A tyrosine on one of the target's strands sits at the heart of this binding site, with neighbouring strands and loops supplying a mix of polar and hydrophobic side chains. The target is the Ubiquitin 3 binding protein But2 C-terminal domain-containing protein from Hypocreomycetidae, and the design is a 71-residue helical minibinder. All structures and binding effects here come from a computer model, not from measurements.

Target sequence, possibly one domain of the protein: MLAQTIFSILAIATTGLSAPVEPRSDDYFGPAEIHTYNINNGAIYDTDEGRVTKAPGNGGNDITTLLTFKYPEAARGKKCQFAFYLAPGENVIGSKKLDLYSSLAPAPGPRAGWGPGNQRNVHLGRMDVKVGGSATWEATYGPYMTQKTDCKKPGTVEGLELVGVYDLDAIYWNPAKSGPRIVIS

Starting binder: DQAEEIVRAMIRNPELFAKSSPGIRKALEILKRLGIEKGTPEDVRRALADPKFQSLFIQNFIEIKRLAAQQ

Predicted structure:
């Protein structure tokens, strides 16, 4: 047994039962980049802080998080699934839900607006977030990212988007400890 | 609730938040305009029920939390 990352397989000291071959999924990769996106004016900002916010009195200035994933060599020939983790001490307000969308392209970088429209594409699913744990799927609209499906080829760059749900929703995370990831198995 | 504790701090000790972004200063102005000054449980509920205060609090939450933690 060896811990390699913060998510190690811990099957060794307590095995004595007919443990399944399926290990706990300890391999994952985070986004290469995240950006905040203001849906009202189309602005994209660099950020050190994860957040998704909606509020009834915000003048339509909802904030989403644009995710840029780059598939590592470790993903070659593996299955991939999207996950969202919040460490203890992260803050959530309101619905505590996140919608996951695909994007037509990764965010091009910070700027005053994002092209001639939203790069948001397919609604992949809705998650209930949990402080101190991994989000669970409330609804899914196909298997991509919501179930274990083939990883894209190493070096592929893919855009996804996290969007708040209902009228009041605020989810904040430290990207060094928490947030979106793709789990490899 | 941590969010309620932070709102209470804004109500009771607005000076701790005075050197802040414009959004936080506007949130403090809303509390003053609404006559919210004692930080009772009703005051906290009234502040969080105001849509404009609520949205500014949420928008600036990271800075507000940081300022509240400095004391």
């Amino acid at each position: 047994m060896l811990a390699q990352t913060i998510f190690s397989i811990l099957a060794i000291a307590t095995t004595g039962l007919s443990a399944p071959v399926e290990p706990r999924s300890d391999d994952y990769f985070g986004p290469a980049e995240i950006h905040t996106y203001n849906i009202n004016n189309g602005a994209i900002y660099d950020t050190d802080e994860g957040r998704v916010t909606k509020a009834p009195g915000n003048g339509g200035n909802d904030i989403t998080t644009l995710l840029t994933f780059k598939y590592p060599e470790a993903a070659r020939g593996k299955k991939c699934q999207f996950a969202f983790y919040l460490a203890p001490g992260e803050n959530v307000i309101g619905s505590k839900k996140l919608d996951l969308y695909s994007s037509l392209a990764p965010a091009p970088g910070p700027r005053a607006g994002w092209g001639p429209g939203n790069q948001r594409n397919v609604h992949l699913g809705r998650m209930d977030v949990k402080v101190g744990g991994s989000a669970t799927w409330e609804a899914t609209y196909g298997p991509y990212m919501t179930q274990k499906t083939d990883c894209k080829k190493p070096g592929t760059v893919e855009g996804l988007e996290l969007v708040g749900v209902y009228d009041l929703d605020a989810i904040y995370w430290n990207p060094a400890k928490s947030g979106p990831r793709i789990v490899i198995s | 609730d941590q969010a309620e504790e932070i709102v209470r701090a804004m109500i009771r000790n607005p000076e701790l938040f005075a050197k802040s972004s414009p959004g936080i200063r506007k949130a403090l102005e809303i509390l003053k305009r609404l006559g919210i000054e004692k930080g009772t449980p009703e005051d906290v509920r009234r502040a969080l029920a105001d849509p404009k205060f609520q949205s500014l609090f949420i928008q600036n939450f990271i800075e507000i939390k940081r300022l509240a933690a400095q004391q």

The binder meets the target with its fourth helix, where I58, F61 and I62 gather around that tyrosine, Y172, flanked by binder Q54, S55 and K65. Each variant is made from and compared with the reference, the best design so far.

## Tyrosine at position 55

What happens when S55Y puts an aromatic ring beside a target loop?

Result: S55Y is predicted to be very harmful. The binder's serine lies against target G57 and N58 and hydrogen-bonds to the G57 backbone. With tyrosine, the model finds no reliable binding arrangement, probably because so large a ring cannot fit this close to the loop.

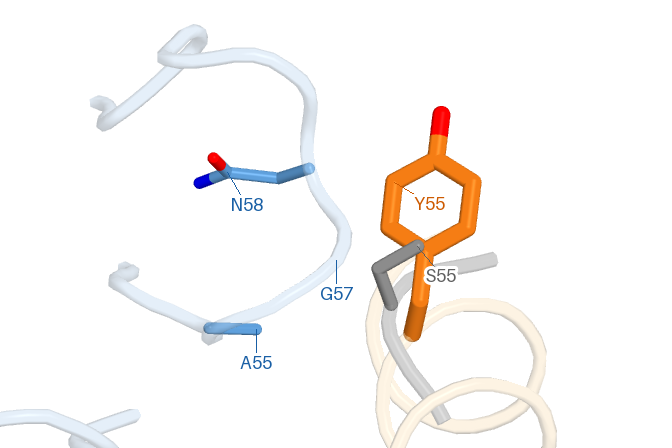
S55Y beside target A55, G57 and N58, with the old side chain in gray, the new one in orange and target residues in blue. Throughout, dashed lines are the polar contacts of just the one model drawn; only those that persist from model to model count as bonds in the text.

## Glycine at position 61

How does the binder fare when F61G removes a whole side chain?

Result: The modelled interaction gets much weaker with F61G. Binder F61 rests against target N91 and Y172, and without it the binder cannot be placed with confidence. Glycine offers nothing to replace that packing and may also loosen the helix.

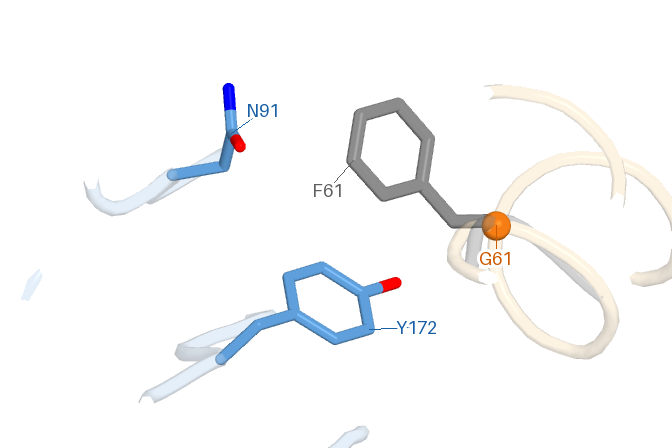
F61G overlaid on the reference pose, with target N91 and Y172.

## Histidine at 61, tyrosine at 65

What do the two polar rings of F61H/K65Y do?

Result: F61H/K65Y underperforms badly in silico. In the reference, both positions touch target N91, F61 by packing and K65 by a hydrogen bond. The variant has no dependable pose, and since the edits come together, neither can be singled out as the cause.

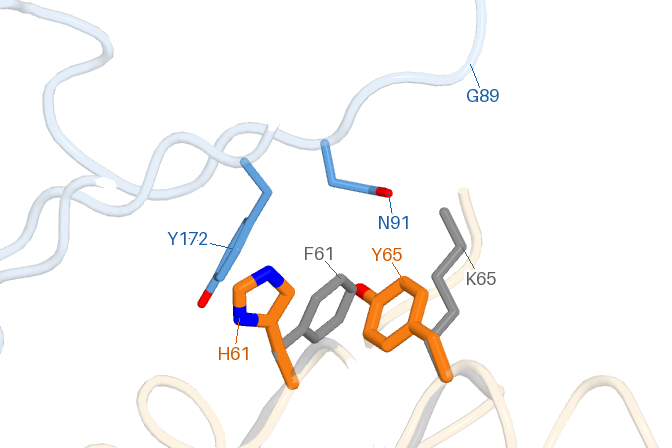
F61H/K65Y overlaid on the reference pose, with target G89, N91 and Y172.

## Glutamate at position 54

Does it matter if Q54E adds a charge while keeping nearly the same shape?

Result: Q54E greatly weakens the modelled interaction. Binder Q54 leans on target L168, whereas the variant's placement is uncertain. One plausible reason is that a carboxylate is harder than a neutral amide to pull away from water beside a leucine.

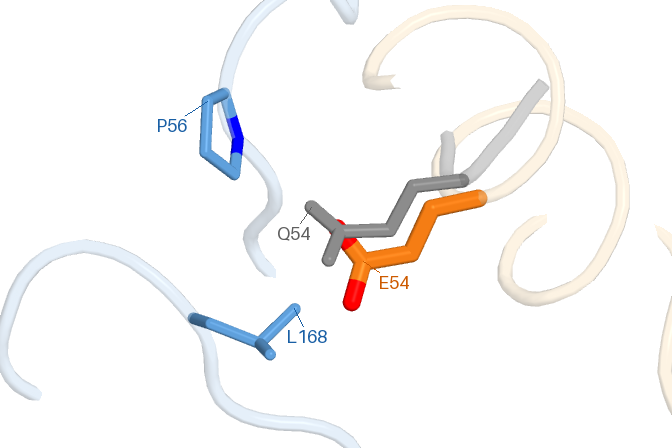
Q54E with target P56 and L168.

## Lysine at position 62

What comes of I62K, which places a positive charge near a target glutamate?

Result: The model predicts I62K to be strongly harmful. Binder I62 contacts target E49 and Y172. Lysine could in principle pair with E49, but no convincing complex emerges, suggesting that hydrophobic packing matters more here than a complementary charge.

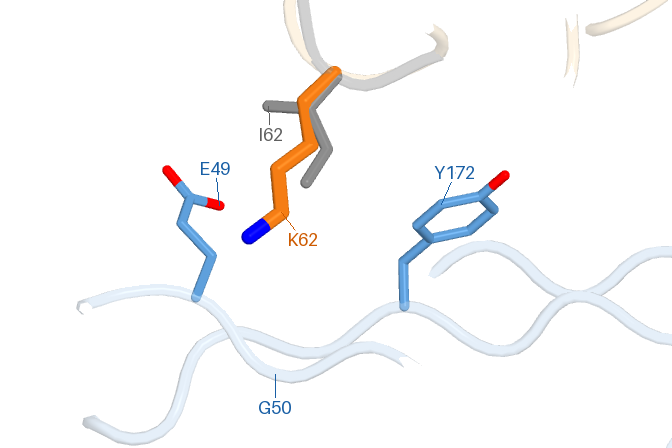
I62K overlaid on the reference pose, with target E49, G50 and Y172.

## Valine at position 61

How does a small hydrophobic side chain, F61V, compare with the ring?

Result: F61V underperforms by a wide margin in silico. No trustworthy pose remains to show new contacts. Valine is probably too short to cover target N91 and Y172 as phenylalanine does, and its branching is less suited to a helix.

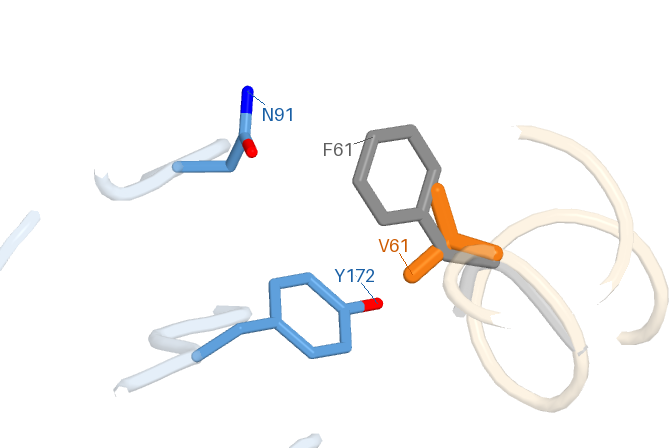
F61V overlaid on the reference pose, with target N91 and Y172.

## Phenylalanine at position 62

What is the effect of enlarging a hydrophobic side chain with I62F?

Result: I62F is predicted to be helpful, and this variant replaces the starting design as the reference. The ring keeps isoleucine's contacts with target E49 and Y172 and also reaches R51. Its broad face plausibly suits the tyrosine and the long side chains of those charged residues. On the binder's first helix, Q2 also comes into contact with target N91.

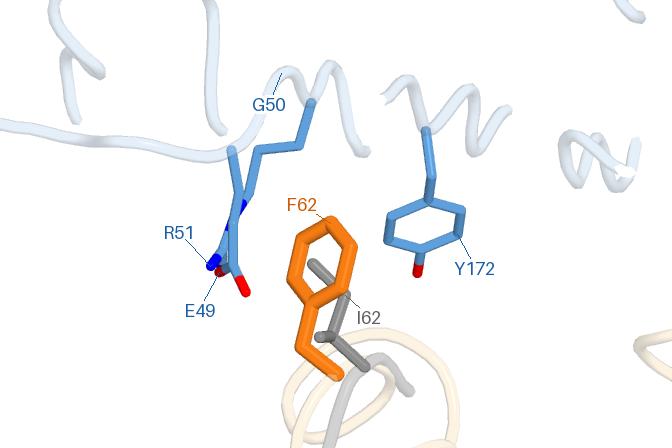
I62F with target E49, G50, R51 and Y172.

## Serine at 3, valine at 58

What follows from A3S/I58V, two conservative edits on different helices?

Result: With A3S/I58V the modelled interaction gets weaker, so neither edit is kept. Binder A3 sits against target I93 and hydrogen-bonds through its backbone to N91, while serine only grazes them. V58 retains isoleucine's contacts with target T53 and A170 and its backbone hydrogen bond to Y172. Elsewhere, target N91 loses its contact with binder Q2 and gains a hydrogen bond from K65. A looser first helix or valine's smaller volume could be responsible, but this variant cannot separate them.

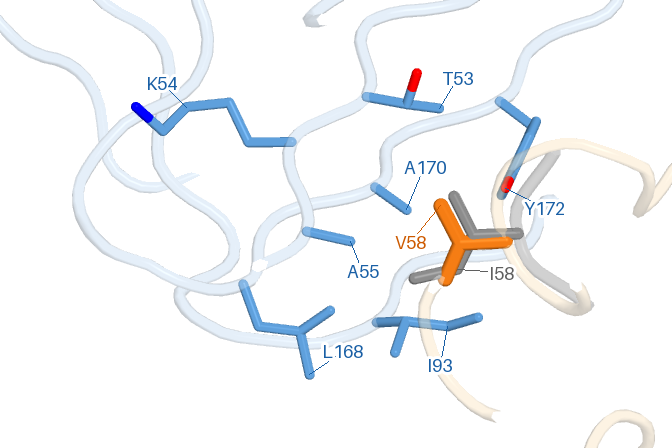
I58V with target T53, K54, A55, I93, L168, A170 and Y172.

## Alanine at position 55

What happens when S55A takes away the serine's hydroxyl?

Result: S55A makes the modelled interaction much stronger and joins I62F in the reference. Alanine gives up the hydrogen bond to the target's G57 backbone but still nestles against G57 and N58. Binder K65 gains a hydrogen bond to target N91, while Q2 stops packing there. Alanine favors helices and is easier to bury than serine, which may outweigh the lost bond. Together with S55Y, this points to a tight space suited to a small nonpolar group.

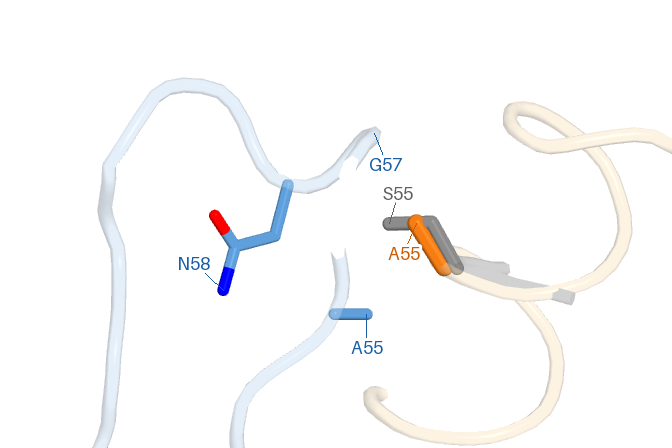
Binder edit S55A with the target's A55, G57 and N58.

## Isoleucine at position 62

With alanine now at 55, what does the reversal F62I do?

Result: F62I underperforms the reference in silico, so phenylalanine stays. Isoleucine still touches target E49 and Y172 but no longer reaches R51. The ring is thus preferred with either serine or alanine at 55, supporting the idea that its extra reach matters.

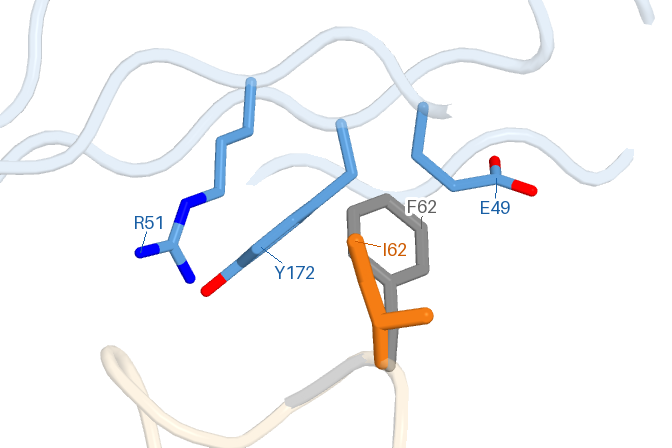
F62I with target E49, R51 and Y172, the old binder overlaid on the new pose.

## Asparagine at position 2

Does shortening an amide side chain with Q2N make a difference?

Result: Q2N is predicted to be harmless but no real help, and it is not carried forward. Like the reference's glutamine, asparagine hydrogen-bonds to target N91, and it also packs against it. Binder K65 meanwhile loses its bond to N91, so the changes may offset each other.

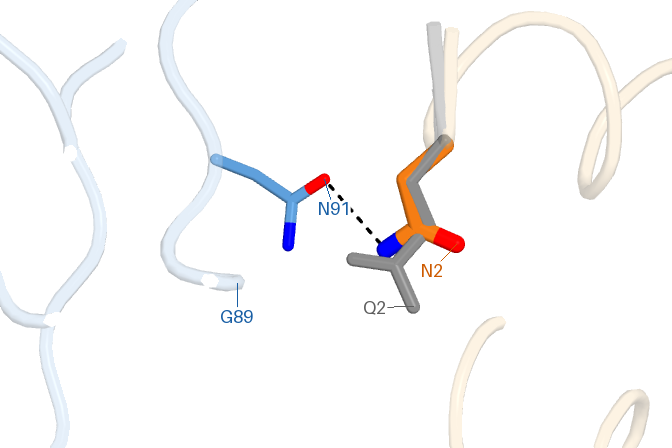
Q2N with target G89 and N91.

## Glutamate at 51, proline at 62

What does P51E/F62P do by removing one proline from the fourth helix and adding another?

Result: The modelled interaction becomes far weaker with P51E/F62P, and the pair is dropped. Position 51 only skims the target before and after. P62 keeps the contact with target Y172 but loses E49 and R51.

The surrounding contacts shift too. Binder I58 moves off target T53 onto I93 and L168, binder F61 leaves Y172, and binder Q2 loses its bond to N91, while the Q59 backbone gains one to Y172. Proline within a helix is the likelier culprit because it disrupts backbone hydrogen bonding, though neither edit is tested alone.

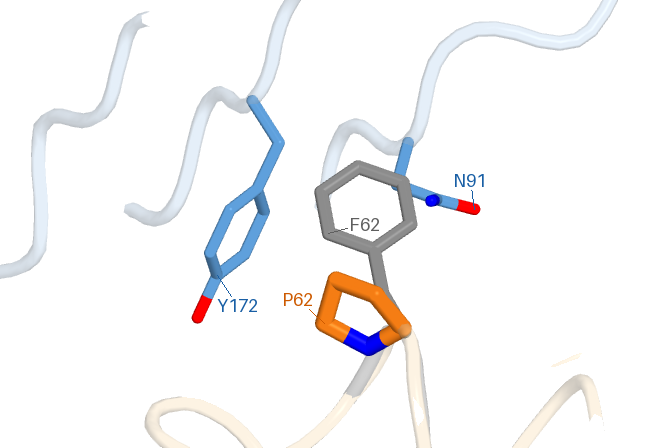
F62P with target N91 and Y172, the old binder overlaid on the new pose.

## Leucine at position 61

How does F61L fare, with a sizeable hydrophobic side chain that suits helices?

Result: F61L is predicted to be highly harmful and is not kept. The phenylalanine's packing against target N91 and Y172 gives way to a complex the model cannot settle on. Alongside the glycine and valine variants, this suggests that the ring's size and flat shape matter beyond hydrophobicity alone.

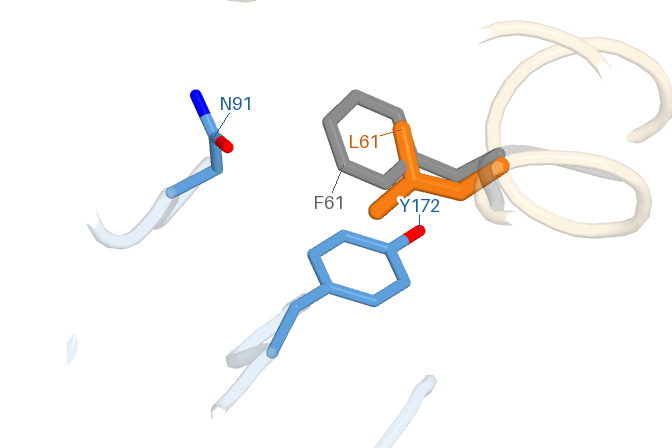
F61L overlaid on the reference pose, with target N91 and Y172.

## Glutamate at 51, aspartate at 59

What comes of adding two negative charges with P51E/Q59D?

Result: P51E/Q59D outperforms the reference in silico, and both edits are carried forward. Where binder P51 only brushes target G57, E51 rests against P56. Binder D59 keeps the backbone hydrogen bond that glutamine makes to target R51. The added loop contact could help, as could a negative charge near that arginine, although D59 shows no salt bridge. The credit belongs to the pair.

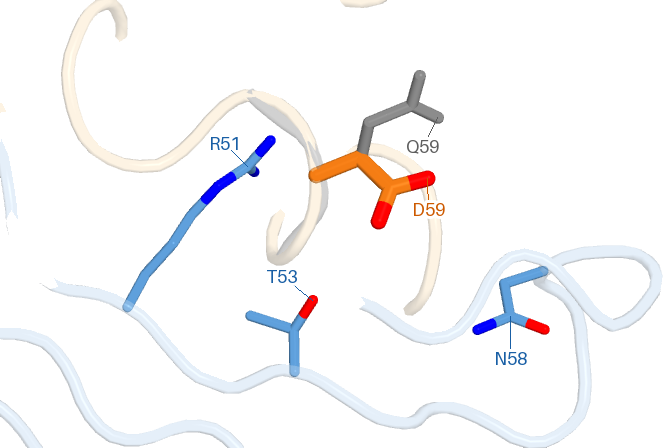
Q59D with target R51, T53 and N58.

## Histidine at position 58

What happens when I58H puts a polar ring in the middle of the interface?

Result: I58H sharply weakens the modelled interaction, leaving the reference unchanged. Binder I58 fits against target T53 and A170, with its backbone hydrogen-bonded to Y172. The variant yields no credible pose, perhaps because histidine is too wide and polar for this spot.

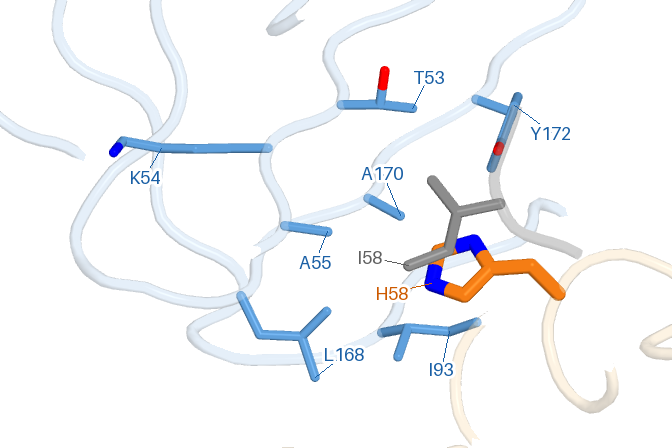
I58H with target T53, K54, A55, I93, L168, A170 and Y172.

## The final design

The best design carries P51E/S55A/Q59D/I62F and far outperforms the start in silico. In its confidently modelled interface, binder F62 also touches target G50, and binder R66 forms a salt bridge with target E49.

Final sequence: DQAEEIVRAMIRNPELFAKSSPGIRKALEILKRLGIEKGTPEDVRRALADEKFQALFIDNFFEIKRLAAQQ

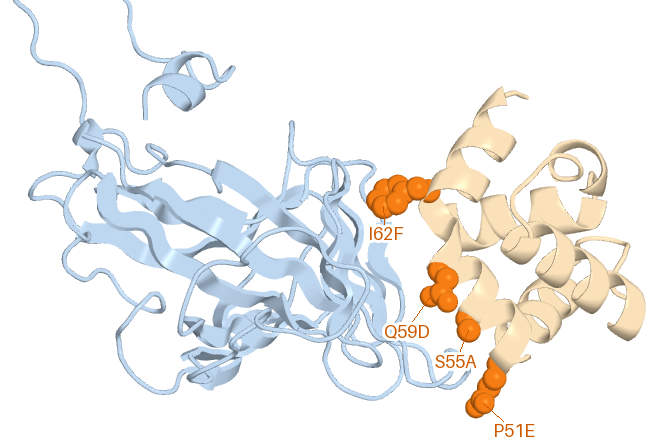
The whole final complex, with the target in pale blue, the binder in pale orange and side chains that differ from the start as orange spheres.

## What does this target want from a binder?

The predictions favor a helix that surrounds target Y172 with hydrophobic side chains: isoleucine at 58 and phenylalanines at 61 and 62, the latter reaching target R51. They also favor a small alanine at 55 against the G57 loop and neutral glutamine at 54 beside target L168. Polar residues suit the edges, where binder Q2 and K65 hydrogen-bond to target N91 and binder R66 pairs with E49. Asparagine serves about equally at 2, and acidic residues at 51 and 59 are favored as a pair.

The predictions argue against bulk at 55, glutamate at 54, histidine at 58, lysine at 62 and smaller nonaromatic side chains at 61. Proline at 62 is probably best avoided too, though it appears only alongside another edit.